Shaping a minibinder for a tetratricopeptide repeat protein

The binder covers a mostly helical surface near the start of its target, a tetratricopeptide repeat-containing protein from the Terrabacteria group. There, tryptophan, isoleucine, alanine and leucine form a nonpolar patch among charged side chains. The binder, 75 residues long, meets this surface with its first and third helices and a trailing loop.

Target sequence: MACRTAWIHDALGLESEAVPYYERALANPGLSAQDRRGSLLGLGSTYRVLGRYGQGVETLRRGVEEFPDDGAMRTFLAMALFNTGEHDEAMRLLLELTAATSQDPYVQQYRRAIEHYAKDLHETV

Starting binder sequence: PTPEEEAEERVEFVRIVEKFIADNPDLSDEQRAGLERLIEKAKNGMRIEDLLSQLARHMLSTGISERVTYGRYLQ

Structure prediction before any mutation:
């Protein structure tokens, strides 16, 4: 109930109204894993759109912890990290995700190099 | 969710979308008609996840909103 209501408000562009419904949904221990995943992503994205970047990062980090195989969660976390100025971590997440999941054979040809440079993009010789 | 929970969610969908239409008299005929069709689909028992997907697509395609996060509504 609460997470569907949050999603309706989000779809209508009523993001500030969606927040309390997301929070209520996530407080419910009976929330299904699929709905919990959707609510963490939705709330984190909604916080970011509202300019509440720290809350966005906090929510999306929890989402990555609980759903580590969810590439959308990491993608939205990286966007929120960009907004907080954590650019190195944002780039690392996206480069690691690209290396792990891209279907482009040219990207895969350089998989190990991408993974290496993702750890420290400031490295020079 | 149970059939009863889905029915309750469709009732909430109708209430919220009807309020949105009432609160936004500036909607174009196309914008408003699409929302009214979704209200009718909800009243006729369309699954809530399909309603959310169609709402999101309608809001973006007719320009009512540019911020809708697609992934959630297309699951």
């Amino acid at each position: 109930m609460a997470c569907r209501t949050a999603w309706i408000h989000d779809a209508l562009g009523l993001e500030s109204e969606a927040v309390p419904y997301y929070e209520r949904a996530l407080a419910n221990p009976g929330l299904s894993a699929q709905d919990r995943r959707g609510s963490l992503l939705g709330l984190g994205s909604t916080y970011r759109v509202l300019g509440r970047y720290g809350q966005g990062v906090e929510t999306l980090r929890r989402g990555v912890e609980e759903f580590p195989d969810d590439g959308a969660m990491r993608t939205f976390l990286a966007m929120a990290l960009f907004n907080t100025g954590e650019h190195d971590e944002a780039m690392r997440l996206l480069l690691e995700l690209t290396a792990a999941t891209s279907q482009d054979p040219y990207v895969q040809q350089y998989r190990r190099a991408i993974e290496h440079y993702a750890k420290d993009l400031h490295e020079t010789v | 969710p149970t059939p009863e929970e889905e029915a309750e969610e469709r009732v909430e969908f109708v209430r919220i979308v009807e309020k949105f239409i009432a609160d936004n008299p500036d909607l174009s005929d196309e914008q408003r008609a699409g929302l009214e069709r979704l209200i009718e689909k909800a009243k006729n028992g369309m699954r809530i996840e399909d309603l959310l997907s169609q709402l999101a697509r309608h809001m973006l395609s007719t320009g009512i909103s540019e911020r809708v996060t697609y992934g959630r509504y297309l699951q």

All structures and binding outcomes here are computed, not measured. Each trial is compared with the working design, meaning the best variant so far. Replacements are always in the binder, and target residues are labelled as such.

Is p.Met59Phe likely to hurt the interaction? Yes, weaker binding is predicted, so Met59 stays. From the third helix, methionine rests against target Ala11 and Leu12, whereas phenylalanine keeps only the leucine contact. The rigid ring may fit this spot less well than a flexible chain, and new contacts from Phe20 and Arg67 do not compensate.

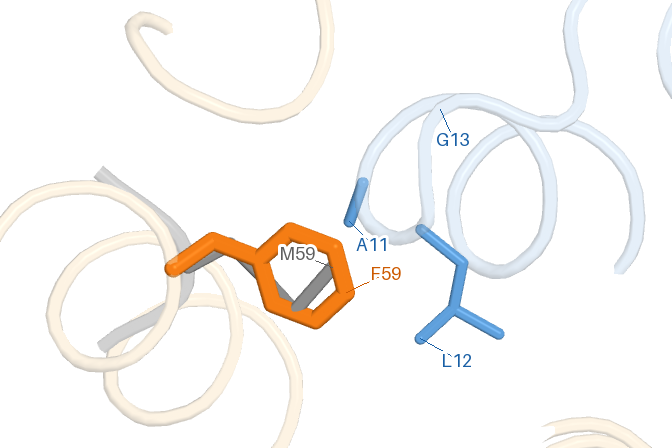
The p.Met59Phe replacement, with the old side chain gray, the new one orange, and target Ala11, Leu12 and Gly13 blue. Dashes in these pictures mark polar contacts in a single prediction; a bond that most other predictions lack is treated as absent in the text.

Is p.Thr69Leu better, worse or a tie? It is a predicted tie and is not kept. In the loop, Thr69 hydrogen-bonds to target Ser45, while leucine has no hydroxyl and only grazes that residue. The bond therefore seems dispensable.

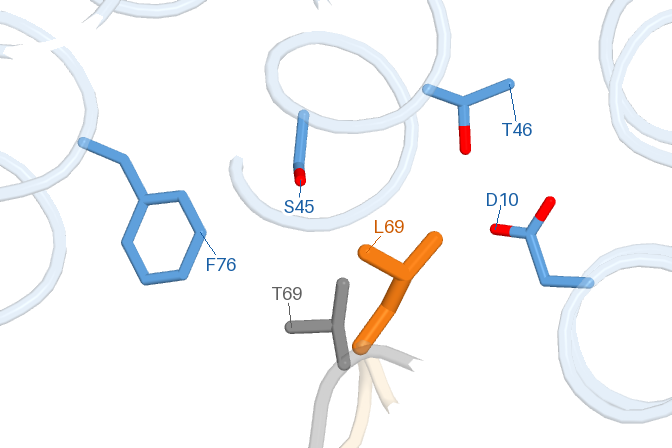
The p.Thr69Leu replacement beside target Asp10, Ser45, Thr46 and Phe76.

If we introduce p.Ile16Leu, p.Leu52Gly and p.Arg72Asp, should the binder improve? No, expect a large decline, and the working design stands. Beforehand, Ile16 in the first helix touches target Ile8 and His9, Leu52 in the third covers target Trp7 and Ile8, and Arg72 in the loop meets target Trp7. The variant cannot be placed reliably on the target. Glycine removes a nonpolar side chain and tends to loosen helices, but its share of the loss is unknown.

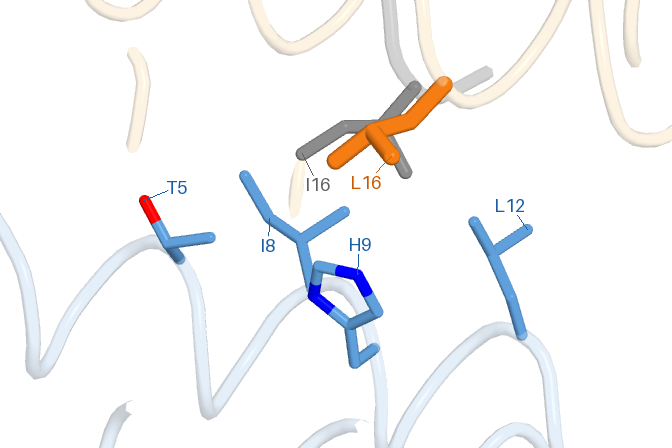
The p.Ile16Leu replacement with target Thr5, Ile8, His9 and Leu12.

What do p.Ile16Asn, p.Val68Phe and p.Thr69Ile do to binding? Predicted binding becomes much weaker, and the set is dropped. The original residues contact target Ile8 and His9, Ala11, and Ser45, respectively, while the variant has no dependable bound arrangement. Polar asparagine may suit target Ile8 poorly, or phenylalanine may crowd the loop, but this trial cannot separate the effects.

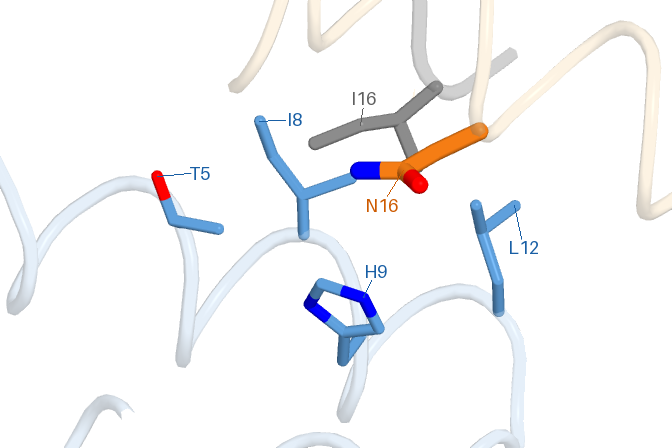
The p.Ile16Asn replacement near target Thr5, Ile8, His9 and Leu12.

How do p.Leu52Arg, p.Arg72Tyr and p.Gln75Ala alter the interaction? The modelled interaction is greatly diminished, so none is retained. In the working design, Leu52 and Arg72 both touch target Trp7, and the terminal Gln75 just brushes target Gln34 and Arg37. The new contacts are too uncertain to describe. Putting arginine's charge against the nonpolar patch is a plausible cause, though it is not tested alone.

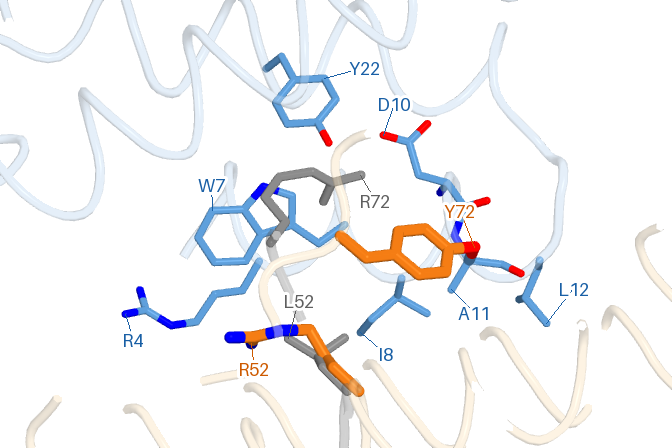
The p.Arg72Tyr and p.Leu52Arg replacements around target Arg4, Trp7, Ile8 and Ala11.

Is binding preserved with p.Glu49Gln, p.Leu55Ala and p.Arg72Ser? No, it is predicted to fall, and the working design remains. In the third helix, neutral Gln49 gives up the salt bridge to target Arg4. Where Leu55 covers target Ala11 and Leu12, alanine scarcely reaches the former. Ser72 and its neighbour Tyr73 both lose target Trp7 as the binder shifts, although Thr69 gains target Asp10. Any of these losses could contribute.

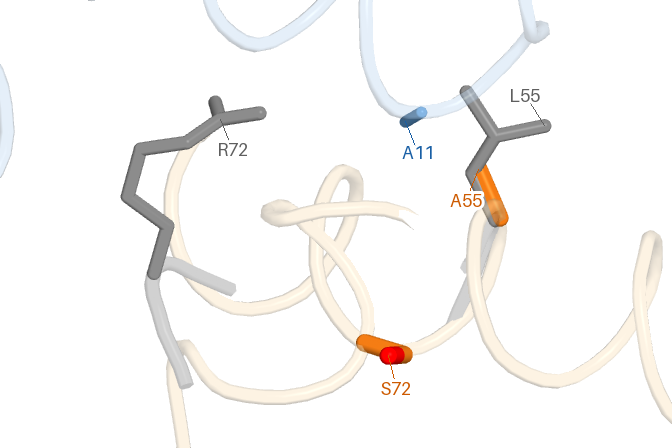
The p.Arg72Ser and p.Leu55Ala replacements near target Ala11, with the old binder overlaid on the new pose.

Would p.Glu12Ile harm the interaction? No, predicted binding stays about the same, and Glu12 remains. This first-helix glutamate lies against target Met1, while isoleucine only skims target Thr5. Elsewhere, Tyr70 takes over from Arg72 against target Trp7. The charge at position 12 appears to matter little.

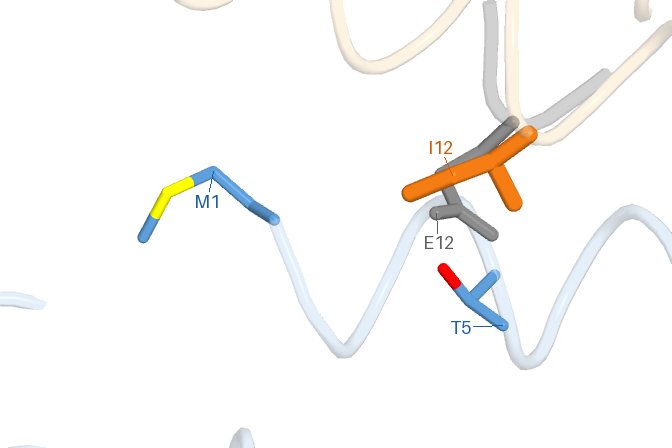
The p.Glu12Ile replacement beside target Met1 and Thr5.

Do p.Ile48Val, p.Arg67Lys and p.Val68Thr rank as better, worse or a tie? They give a computed tie and are left behind. In the third helix, the smaller Val48 still touches target Arg4. The loop loses Arg67's salt bridge to target Glu15, Val68's contact with target Ala11 and Arg72's with target Trp7. The contacts do not explain why this costs so little.

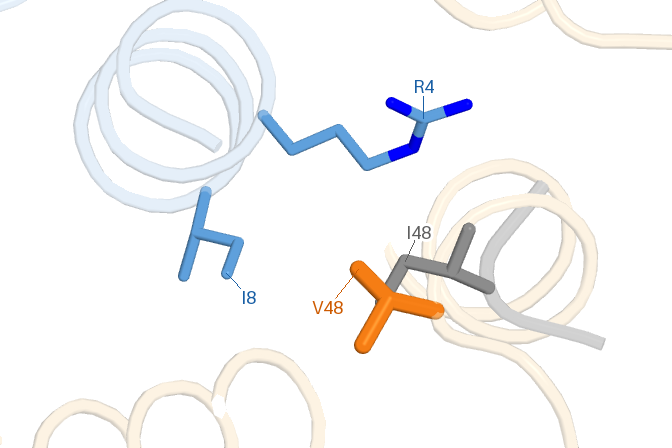
The p.Ile48Val replacement with target Arg4 and Ile8.

Should we expect improvement from p.Glu9Ser, p.Glu49Gln and p.Leu52Tyr? No, a steep decline is predicted, and the set is discarded. Glu9, in the first helix, hydrogen-bonds to the backbone of target Met1 and touches target Arg4, which also pairs with Glu49. Leu52 sits on the adjoining nonpolar patch. With all three changed, no trustworthy placement emerges, perhaps because charge pairing and nonpolar fit are disturbed together.

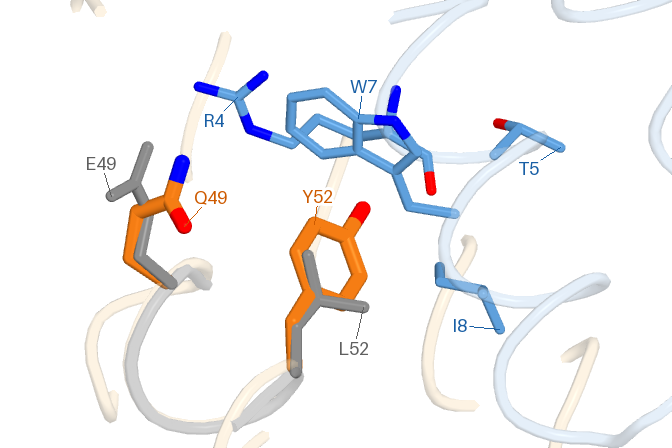
The p.Leu52Tyr and p.Glu49Gln replacements, overlaid on the earlier pose, with target Arg4, Thr5, Trp7 and Ile8.

What consequence does p.Pro1Met have? Essentially none is predicted, so proline stays. At the binder's tip, methionine turns a glancing contact with target Arg4 into a fuller one, and Arg67 picks up target Val49. Extra contact at a presumably mobile chain end may be worth little.

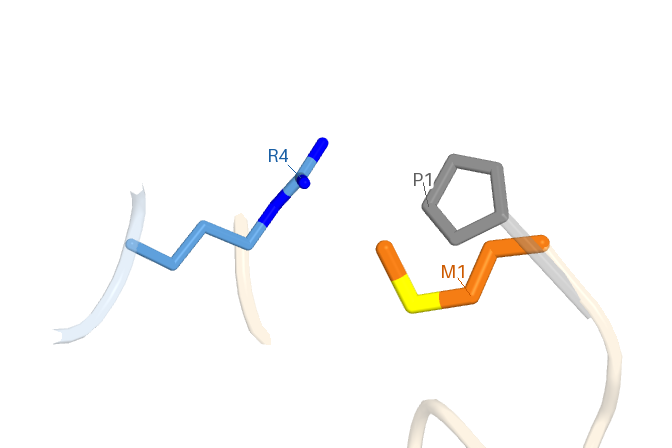
The p.Pro1Met replacement beside target Arg4.

How does p.Glu49Asp change the interaction? The predicted interaction is enhanced, and this variant becomes the working design. Both acids form a salt bridge with target Arg4, but aspartate is one carbon shorter. It may hold the pair with less flexibility or let the binder seat better, which would fit the new contacts of Pro1 with target Arg4 and Tyr70 with target Trp7.

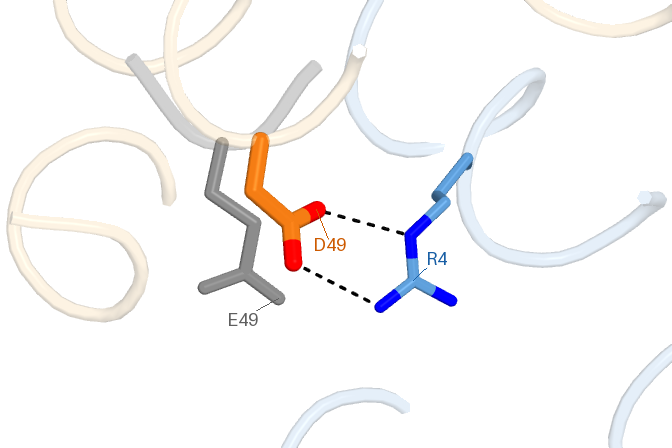
The p.Glu49Asp replacement beside target Arg4.

Does the p.Arg72Pro variant preserve binding? Yes, predicted binding is essentially unchanged, and the working design stays as it is. Arg72 by now has no consistent partner on the target, whereas proline lies against target Trp7. That nonpolar contact seems to add little by itself.

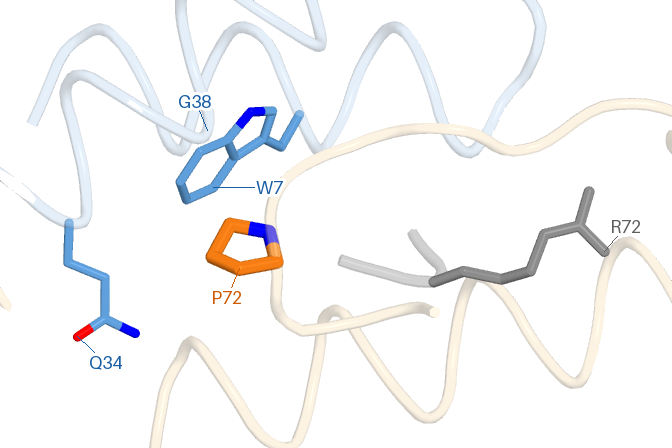
The p.Arg72Pro replacement near target Trp7, Gln34 and Gly38, with the old binder overlaid on the new pose.

Are p.Asp49Glu, p.His58Leu and p.Arg67Lys likely to hurt? Yes, modelled binding weakens, and they are not adopted. Glu49 keeps the bridge to target Arg4, and neither residue at third-helix position 58 makes lasting target contact. Lys67 still pairs with target Glu15 and touches target Val49, but lacks arginine's hydrogen bond to the backbone of target Gly13. The binder shifts, and target Arg4 loses binder Pro1 while gaining a bridge to binder Glu9. Undoing the earlier gain at position 49 probably contributes.

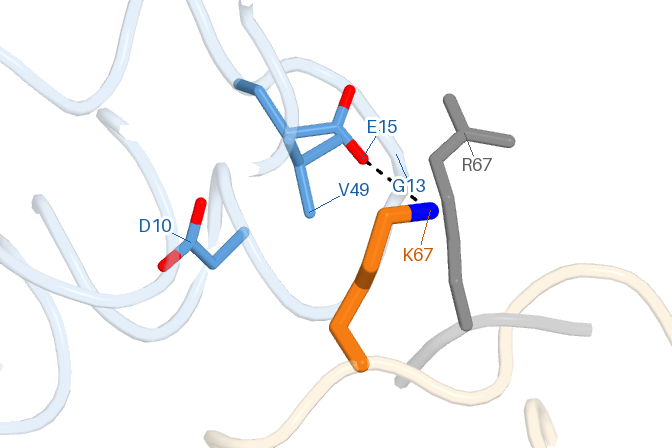
The p.Arg67Lys replacement among target Asp10, Gly13, Glu15 and Val49.

Is the combination of p.Ser65Asn, p.Tyr70His and p.Arg72Pro better, worse or a tie? It is predicted to be better, and all three loop replacements enter the working design. Unlike the unengaged serine, Asn65 hydrogen-bonds to the backbone of target Asp10 and Ala11. Tyr70 touches target Trp7, Leu41 and Gly42 and bonds to the backbone of target Gly38, whereas His70 stays by target Gly42 and hydrogen-bonds to target Asp10 and Tyr22. Pro72 has no persistent contact here, and Pro1 and Leu55 lose some contact. Since proline alone gives a tie, the new polar bonds plausibly explain the gain, but neither Asn65 nor His70 can be credited separately.

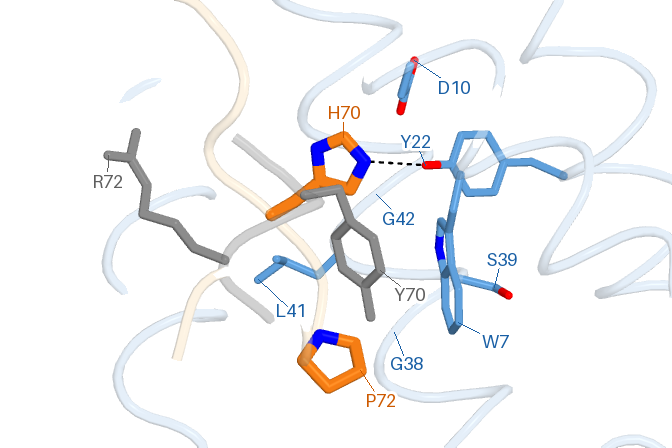
The p.Tyr70His and p.Arg72Pro replacements with target Trp7, Asp10, Tyr22, Gly38 and Gly42.

If we introduce p.Leu52Tyr alone, should the binder improve? No, expect a large decline, so Leu52 stays. Leucine nestles among target Arg4, Trp7 and Ile8, and tyrosine loses the tryptophan. Ile48 also leaves target Arg4, while Glu9 trades its hydrogen bond to target Met1 for a bridge to that arginine. The bulky, polar-tipped ring probably fits poorly and disturbs its neighbours.

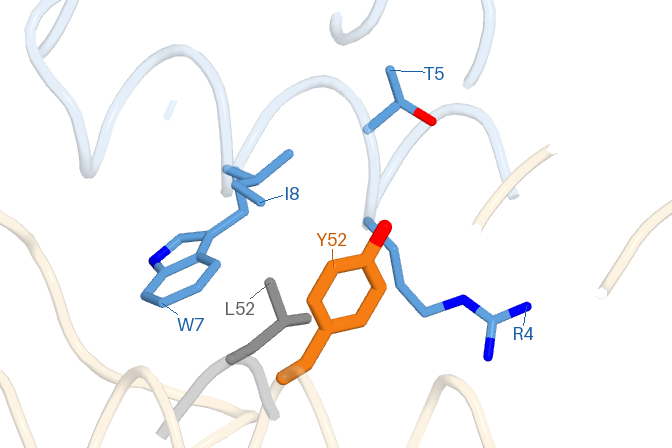
The p.Leu52Tyr replacement among target Arg4, Thr5, Trp7 and Ile8.

What effect does p.Glu9Leu have on binding? Predicted binding becomes stronger, and the replacement is carried forward. Leucine forfeits the hydrogen bond to the backbone of target Met1 but still lies against target Met1 and Arg4. Contacts also form between Pro1 and target Arg4, Glu5 and target Met1, and Leu55 and target Leu12. A nonpolar side chain may better suit the methionine and the arginine's hydrocarbon stem.

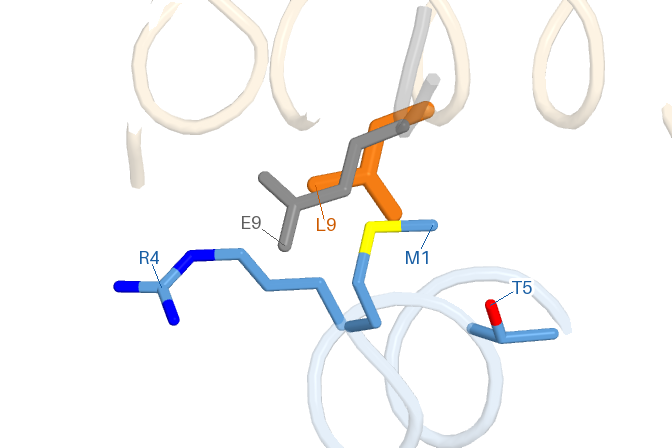
The p.Glu9Leu replacement beside target Met1, Arg4 and Thr5.

The best design overall carries p.Glu9Leu, p.Glu49Asp, p.Ser65Asn, p.Tyr70His and p.Arg72Pro. It is predicted to bind far better than the start, with a confidently modelled interface.

Final binder sequence: PTPEEEAELRVEFVRIVEKFIADNPDLSDEQRAGLERLIEKAKNGMRIDDLLSQLARHMLSTGINERVTHGPYLQ

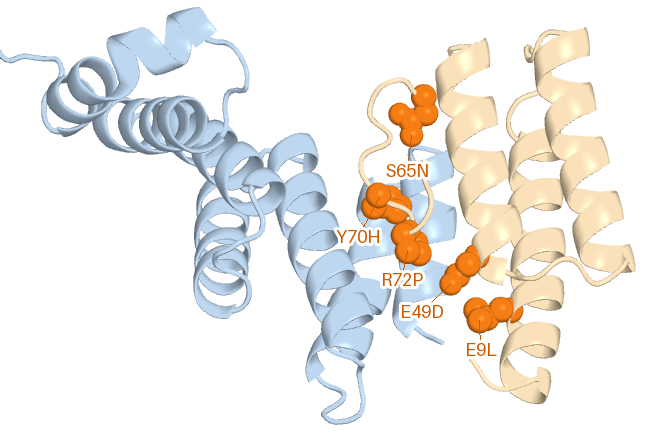
The whole final complex, with the target pale blue, the binder pale orange and side chains that differ from the start as orange spheres.

What does this target want from a binder? The predictions favor a nonpolar core, with Leu52 against target Arg4, Trp7 and Ile8. Phe13, Ile16, Phe20, Leu55 and Met59 extend that core over target Ile8, Ala11 and Leu12, although of these only position 59 is tested alone. Near target Met1 and Arg4, they favor leucine at 9 and the short acid aspartate at 49. In the loop, they favor the hydrogen-bonding Asn65 and His70 around target Asp10, as a set with Pro72, while positions 1, 12, 69 and 72 tolerate the single replacements tried.

The predictions argue against aromatic rings in place of Leu52 or Met59. They also disfavor combinations that put glycine or arginine at 52, replace Ile16, shrink Leu55 or neutralize position 49, though the cost of each change alone remains uncertain.